# Shaping a nanobody against a bacterial DUF433 protein

The starting design is a 125-residue nanobody whose three binding loops, CDR1 to CDR3, all rest on a bacterial DUF433 domain-containing protein. Every structure and binding effect described here is a computational prediction rather than a measurement.

Target sequence: MSSVAIAQHIEITPGVCGGKPRIAGHRIKVQDIVIWHERMGMSPDEIIYHHPSITLADVYAALTYYHDHREEIRQQIEEGEALAKQLQGDRPSLISKIT

Starting nanobody: EVQLVESGGGLVQPGGSLRLSCAASGVTSSTNSMGWFRQAPGKGREFVATHGSIRSGGRTNYADSVKGRFTISRDNAGNSVYLQMNSLRAEDTAVYYCLFRSPSIGGGYPYDEYWGQGTQVTVSS

Computed backbone of the complex, before any changes:
Amino acid sequence: MSSVAIAQHIEITPGVCGGKPRIAGHRIKVQDIVIWHERMGMSPDEIIYHHPSITLADVYAALTYYHDHREEIRQQIEEGEALAKQLQGDRPSLISKIT
Amino acid sequence: EVQLVESGGGLVQPGGSLRLSCAASGVTSSTNSMGWFRQAPGKGREFVATHGSIRSGGRTNYADSVKGRFTISRDNAGNSVYLQMNSLRAEDTAVYYCLFRSPSIGGGYPYDEYWGQGTQVTVSS
Repeated sequence: MSSVAIAQHIEITPGVCGGKPRIAGHRIKVQDIVIWHERMGMSPDEIIYHHPSITLADVYAALTYYHDHREEIRQQIEEGEALAKQLQGDRPSLISKIT
Repeated sequence: EVQLVESGGGLVQPGGSLRLSCAASGVTSSTNSMGWFRQAPGKGREFVATHGSIRSGGRTNYADSVKGRFTISRDNAGNSVYLQMNSLRAEDTAVYYCLFRSPSIGGGYPYDEYWGQGTQVTVSS
């Protein structure tokens, strides 16, 4: 083996998670890690606290993959958000009710 | 479910300051992010600022249009978020919405998202 590639942590499998990049052996996608870390400000330690079956190495590999494929992952996040809104309806007007 | 109550909006002269507050109730997760979006008449919602999880050090992010003028902060418990708006301009006139996100367990979507009712900010002489 000429090198240990970071890609050992990341799999793309047709029919699994819609063929999106994911943590090897898990259903957690690269885009999920990116949402938690970049958009919600969770540290890698906080991520594995909530998902103890994956490792810090897995999280850092997902973030590395993201930075090497930023437009791809950004588009996948947008696609997932659009699908979620379609299935749950438009939610921009979810509002605290006055009591 | 999480409920959000915004306050602090109002009418202010250009160059003035306002402080928006948003209190979250019904919070069951210690991991969450809060932030602000705004919507001017006839426009879509625009990102303003976010404050990340307190457990992870509370990283902040700002839209370029407000950097250096607006400051987002949270209380120690993390259930309230504030937006200090200084050097206000006419283009800051909008309804400001509080945003709350927490990690979702299960389902296909990585977070649950909640929005406040909005508070009007008007910058006019």

Numbering runs sequentially along each chain, not by an antibody scheme. CDR1 and CDR2 gather around the target's Met40, Met42 and Glu46. CDR3 reaches from those methionines across the helical target residues Ile35, Trp36, Glu81 and Ala84.

Each candidate makes replacements in the parent, the best design so far, and is compared with it.

## The loops around the target's methionines

Q: Ser53 in CDR2 hydrogen-bonds to the target's Met40 backbone and Glu46, while Arg101 in CDR3 grazes target Arg39 and Met40. Is the candidate with S53N and R101F predicted to bind more strongly?

A: No, more weakly, so the parent stays. No reliable pose emerges, leaving no new contacts to inspect. Asparagine may be too long for serine's niche, though either replacement could be responsible.

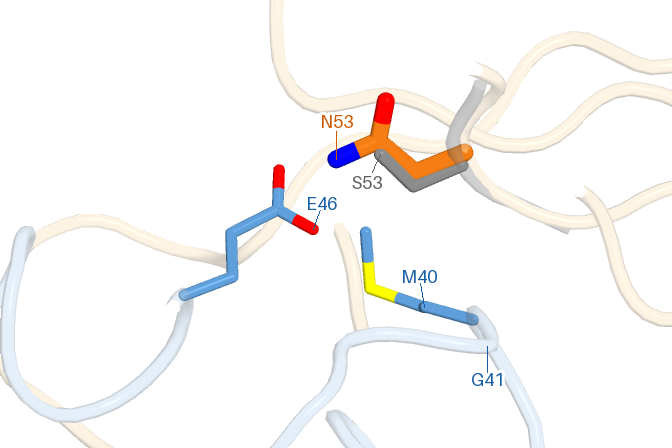
S53N overlaid on the parent's pose near target Met40, Gly41 and Glu46, with the old side chain gray, the new one orange and target residues blue. The close-ups each come from a single predicted structure, whose polar contacts are dashed; the description keeps to bonds found in a majority of the models.

Q: Thr31 in CDR1 lies against target Met42 and hydrogen-bonds to Glu46 and His50. Pro103 in CDR3 rests on target Met40 and Met42. Would you expect T31F with P103Y to help the binder engage?

A: No, the pair should hinder engagement. The binder's placement becomes uncertain. Phenylalanine lacks threonine's hydroxyl, a plausible cost that leaves the tyrosine's own effect unknown.

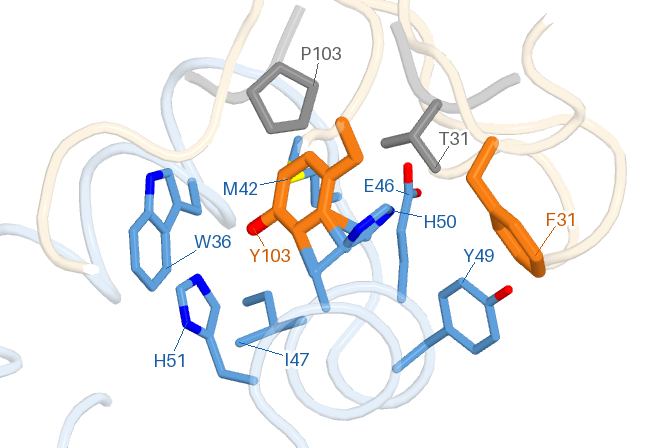
T31F and P103Y near target Trp36, Met42, Glu46, His50 and His51.

Q: Arg59 in CDR2 hydrogen-bonds to the backbone of target His37 and Glu38, and Tyr109 in CDR3 covers target Gly80, Glu81 and Ala84. Would R59Y with Y109R be a step backward?

A: Yes, predicted binding worsens, with no dependable pose. Arginine suits exposed backbone carbonyls, and a flat ring suits a helix face made of small residues. The exchange may spoil both matches.

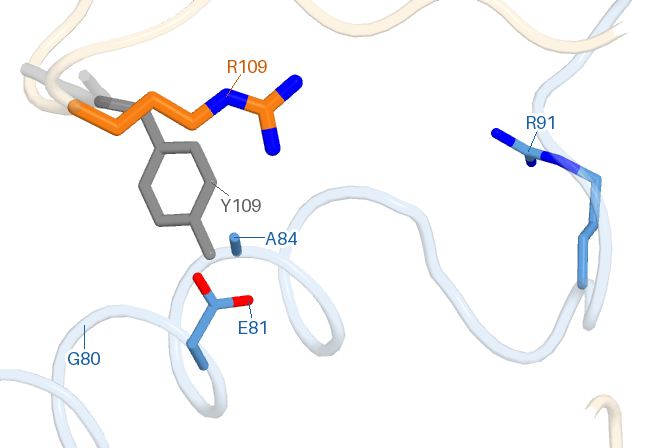
Y109R beside target Gly80, Glu81, Ala84 and Arg91.

Q: Gly52 in CDR2 just brushes target Met40 and Gly41, while Gly108 in CDR3 makes no lasting contact. Do G52T and G108R give a stronger predicted binder?

A: No, a weaker one, whose position is unresolved. The parent's contacts do not explain this. Glycine permits backbone shapes that other residues resist, so either loop may depend on it.

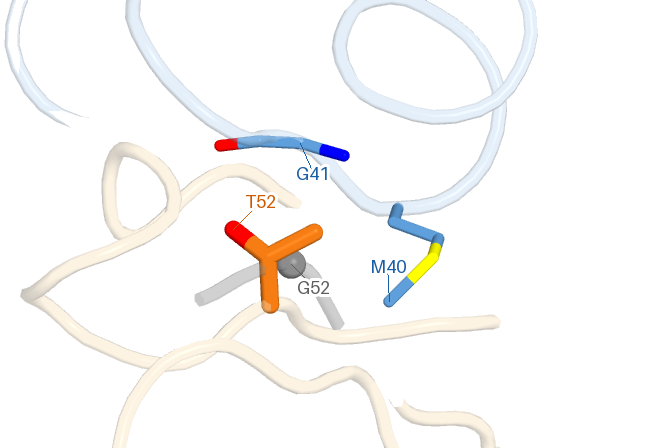
G52T overlaid on the parent's pose beside target Met40 and Gly41.

## CDR3 and its neighboring loops

Q: Pro110 in CDR3 nestles against target Asp32, Ile35 and Trp36, and its backbone hydrogen-bonds to Trp36. Should P110L help when paired with T31F, at the threonine bonded to target Glu46 and His50?

A: No, it is expected to hinder binding. No convincing complex forms in the prediction. Leucine stays hydrophobic but lacks proline's backbone constraint, and the loss of Thr31 is again a suspect.

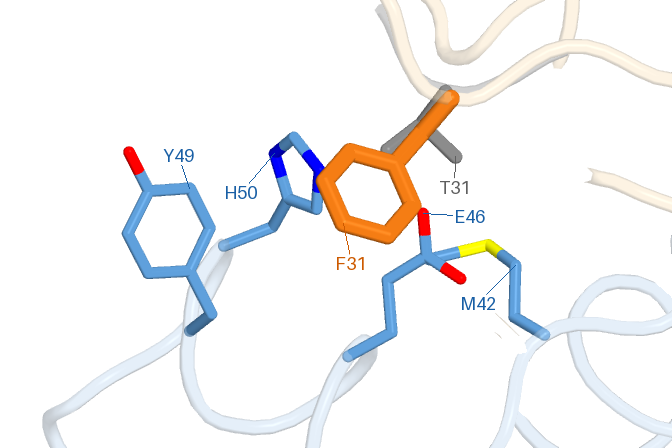
T31F overlaid on the parent's pose near target Met42, Glu46, Tyr49 and His50.

Q: Arg55 in CDR2 leans on target Glu46, and Arg101 skims target Arg39 and Met40. Would R55Y with R101Y set the binder back?

A: Yes, modelled binding declines and the pose is in doubt. Removing two positive charges may reduce attraction to this acidic part of the target.

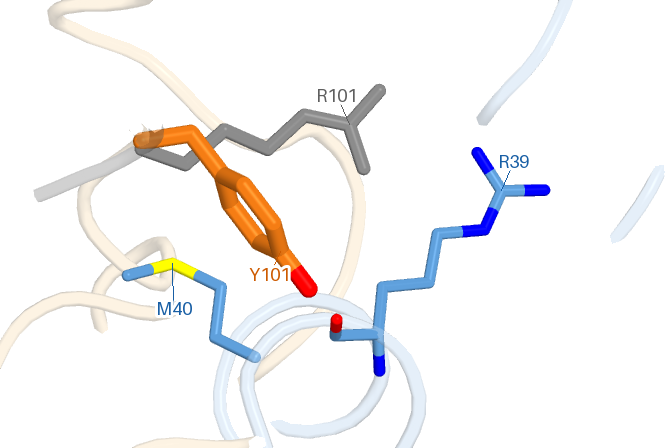
R101Y overlaid on the parent's pose beside target Arg39 and Met40.

Q: Ser53 bonds to target Met40 and Glu46, and Tyr109 lies across target Gly80, Glu81 and Ala84. Is a candidate with S53N and Y109Q predicted to be stronger?

A: No, weaker, without a trustworthy pose. Asparagine at 53 has now fared poorly with different partners, but glutamine also gives up a broad ring that probably suits the helix.

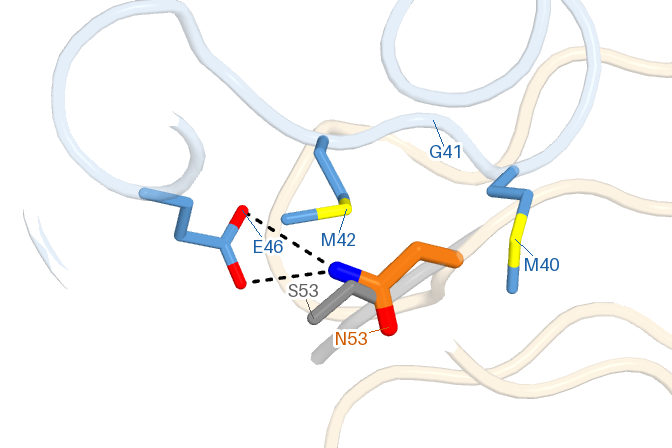
S53N near target Met40, Gly41, Met42 and Glu46.

Q: Tyr109 meets the target helix bearing Ala84, and Pro110 meets the one bearing Ile35 and Trp36. Would you expect Y109F with P110R to aid engagement?

A: No, engagement should suffer, and the binder finds no clear seat. Phenylalanine removes only a hydroxyl, so a flexible, charged arginine at proline's largely hydrophobic site seems the likelier problem.

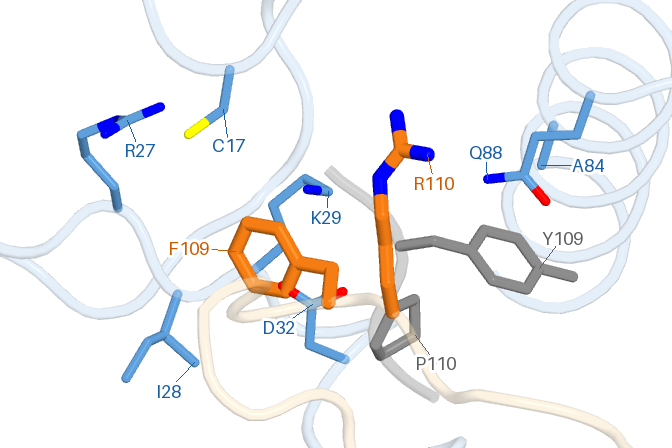
Y109F and P110R overlaid on the parent's pose, with target Arg27, Lys29, Asp32, Ala84 and Gln88.

Q: Ser53 hydrogen-bonds to target Met40 and Glu46, while Pro103 touches both Met40 and Met42 on the target. Would S53Y with P103F be a step backward?

A: Yes, the prediction is for poorer binding, with no settled arrangement. A ring at 53 could crowd the close backbone pairing, masking whatever phenylalanine offers at 103.

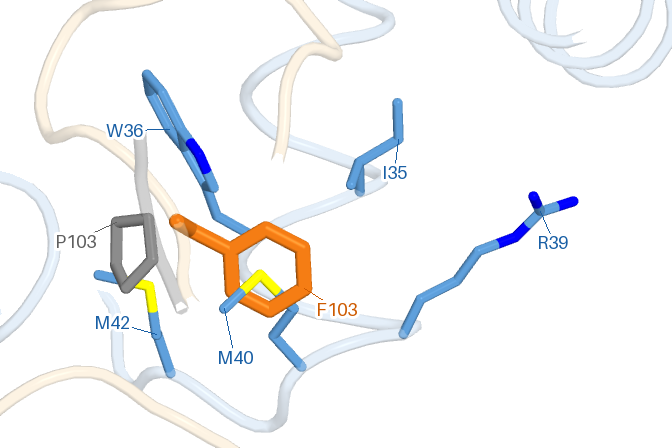
P103F overlaid on the parent's pose near target Ile35, Trp36, Arg39, Met40 and Met42.

## Around the target's Glu46

Q: Thr31 bonds to target Glu46 and His50, and Gly52 sits lightly against target Met40 and Gly41. Do T31D and G52S strengthen predicted binding?

A: No, they weaken it, and the pose cannot be trusted. Aspartate would put a negative charge beside target Glu46, where threonine can donate a hydrogen bond.

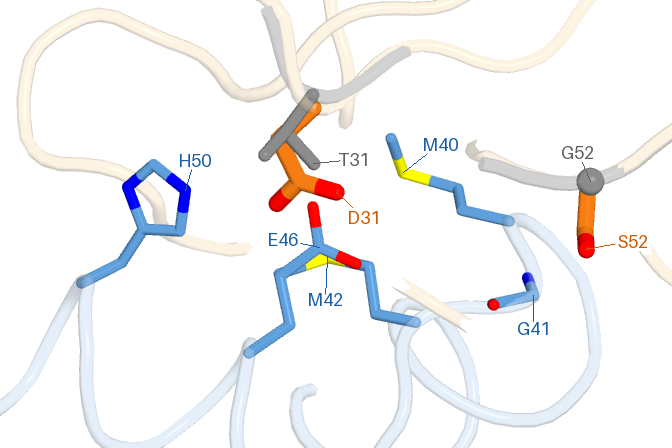
T31D and G52S overlaid on the parent's pose near target Met40, Gly41, Met42, Glu46 and His50.

Q: At those same positions, Thr31 by target Glu46 and Gly52 by target Met40, should T31P with G52S help?

A: No, this too should hinder engagement. Placement is again uncertain. Like phenylalanine and aspartate, proline lacks the hydroxyl, although the shared G52S could also account for both results.

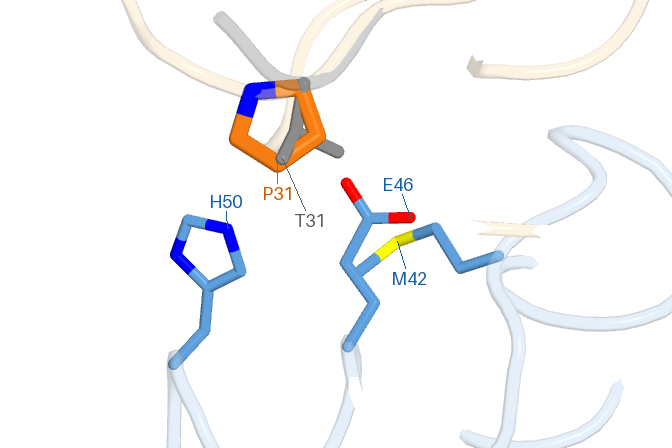
T31P overlaid on the parent's pose near target Met42, Glu46 and His50.

Q: Ser56 in CDR2 touches target Met42 and hydrogen-bonds to Ser43 and Glu46, while Ser102 in CDR3 grazes target Met40. Would S56G with S102H be a step backward?

A: No, a predicted step forward, and this candidate becomes the parent. The pose shifts: Gly56 bonds to target Glu46 through its backbone, and Ser53 gains contact with target Met42. His102 still only grazes target Met40. CDR2 may settle more comfortably, but neither replacement can be credited alone.

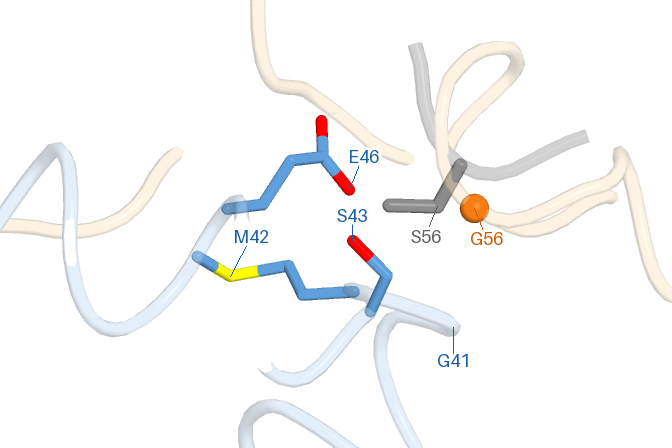
S56G beside target Gly41, Met42, Ser43 and Glu46.

## CDR3 and CDR2 along the helices and connecting loop

Q: In this parent, Arg101 brushes target Met40 and Leu94, and Tyr109 rests on target Glu81 and Ala84. Is the candidate with R101Q and Y109R a stronger predicted binder?

A: No, a far weaker one, lacking a credible pose. Although arginine might pair with target Glu81, it probably cannot replace a ring's flat contact with the helix.

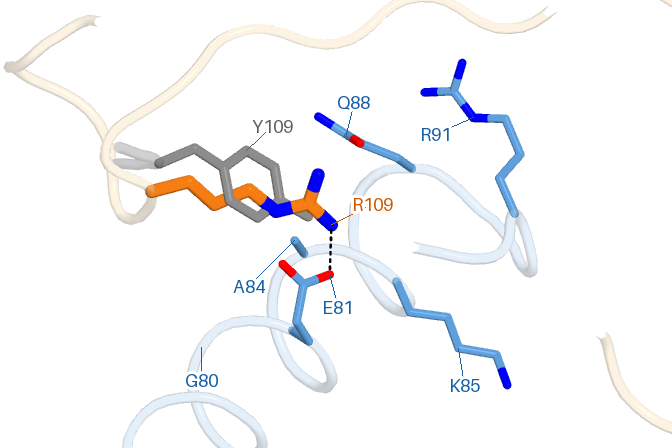
Y109R near target Gly80, Glu81, Ala84, Lys85, Gln88 and Arg91.

Q: Ser53 now touches target Met42 besides bonding to Met40 and Glu46, and Glu113 in CDR3 lies against target Arg91. Would you expect S53Y with E113D to help?

A: No, it should greatly hinder engagement, and no firm pose remains. Every enlargement at 53 has accompanied a predicted loss, suggesting tight space. The shorter aspartate may also fall short of target Arg91.

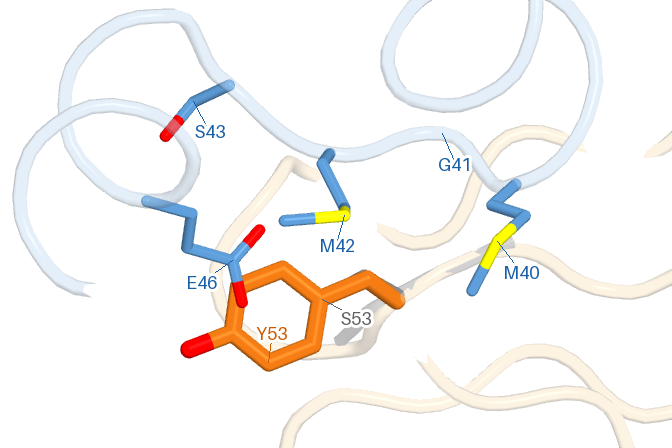
S53Y overlaid on the parent's pose near target Met40, Gly41, Met42, Ser43 and Glu46.

Q: Tyr111 in CDR3 presses against target Ile35 and Met40, while Arg101 only skims target Met40 and Leu94. Would R101Q with Y111R set the binder back?

A: Yes, predicted binding worsens sharply and the arrangement is unresolved. Trading a ring for a charge against hydrophobic side chains is a likely cost, though R101Q may contribute.

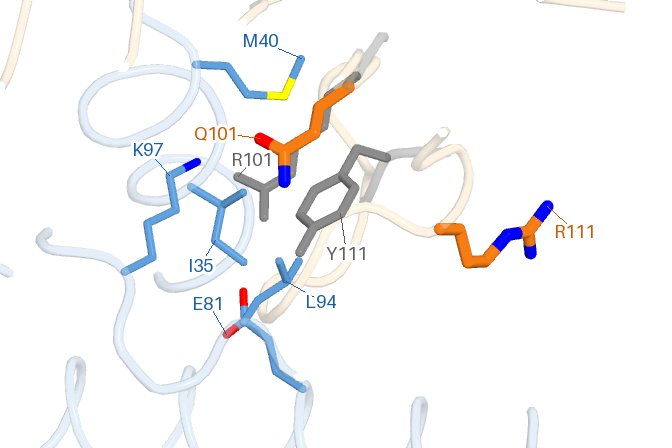
Y111R and R101Q overlaid on the parent's pose near target Ile35, Met40, Glu81, Leu94 and Lys97.

Q: Pro103 contacts target Met40, Met42 and His50, and Tyr109 contacts target Glu81 and Ala84. Do P103Y and Y109W make a stronger predicted binder?

A: Yes, far stronger, and this becomes the parent. In a shifted pose, Tyr103 lies against target Trp36, Met42, His50 and His51, hydrogen-bonding to His51. Trp109 spans target Ile35, Ile77, Gly80, Glu81 and Ala84. Tyr111 gains a hydrogen bond to target Arg39, though Arg101 now sits near that like charge.

The larger rings probably fill surface their predecessors left uncovered, but their shares cannot be separated. P103Y fared poorly beside T31F in the starting design, so its context appears to matter.

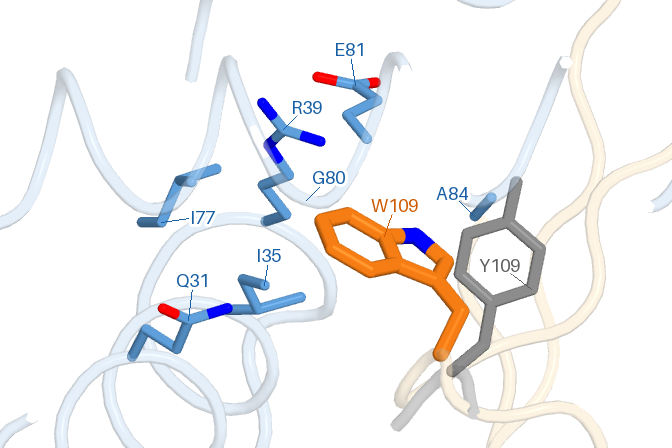
Y109W among target Gln31, Ile35, Arg39, Ile77, Gly80, Glu81 and Ala84.

Q: Gly56 bonds through its backbone to target Glu46, and Gly106 in CDR3 has no steady partner. Should G56S with G106Y help the binder engage?

A: No, predicted engagement seems unaffected, so the parent stays. Ser56 recovers its contact with target Met42 and its bonds to Ser43 and Glu46, while Ser53 loses contact with Met42. Tyr106 finds no lasting partner. The two CDR2 arrangements may be roughly equivalent here.

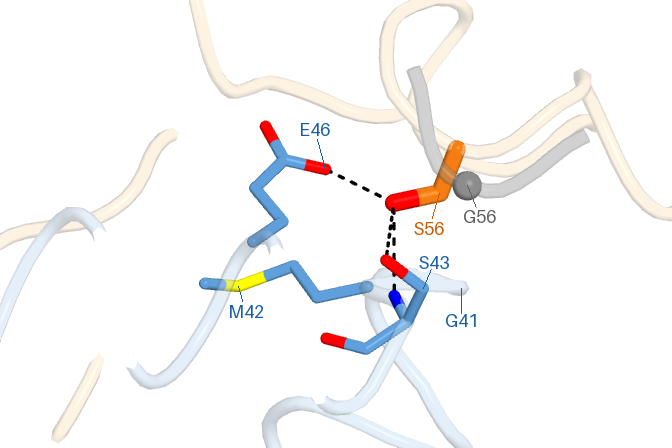
G56S beside target Gly41, Met42, Ser43 and Glu46.

## What the target wants from a binder

The best design carries S56G, S102H, P103Y and Y109W. It is predicted to bind far better than the start, with moderate confidence in the modelled interface.

Final nanobody: EVQLVESGGGLVQPGGSLRLSCAASGVTSSTNSMGWFRQAPGKGREFVATHGSIRGGGRTNYADSVKGRFTISRDNAGNSVYLQMNSLRAEDTAVYYCLFRHYSIGGGWPYDEYWGQGTQVTVSS

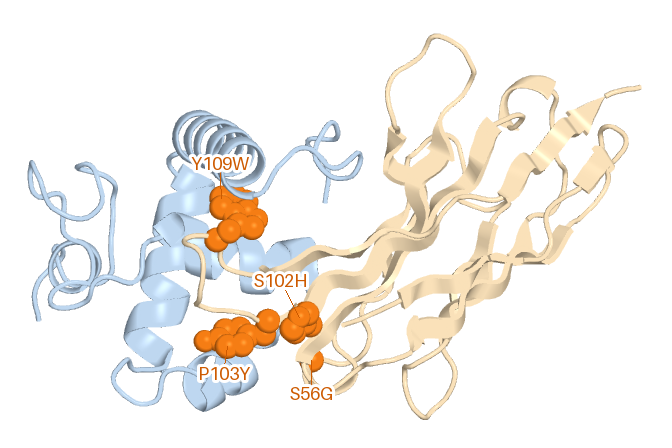
The final complex, with the target pale blue, the binder pale orange and side chains that differ from the start as orange spheres.

The predictions favor broad aromatic side chains in CDR3: Tyr103 by the target's Trp36, Met42 and histidines, Trp109 between target Ile35 and the Ile77 to Ala84 helix, and Tyr111 over target Ile35 and Met40. They also favor keeping Pro110 against target Trp36.

Around target Glu46, they favor small hydroxyl-bearing residues, Thr31 and Ser53, with glycine or serine at 56. Gly52 and Arg59, which bonds to the target's backbone, also look worth keeping.

Because replacements came in pairs, the cautions are inferences: avoid bulk at binder positions 52 and 53, loss of the hydroxyl at 31, and arginine at 109 to 111. Candidates replacing Arg101 all fared worse too, so its nearness to target Arg39 is not by itself grounds for removing it.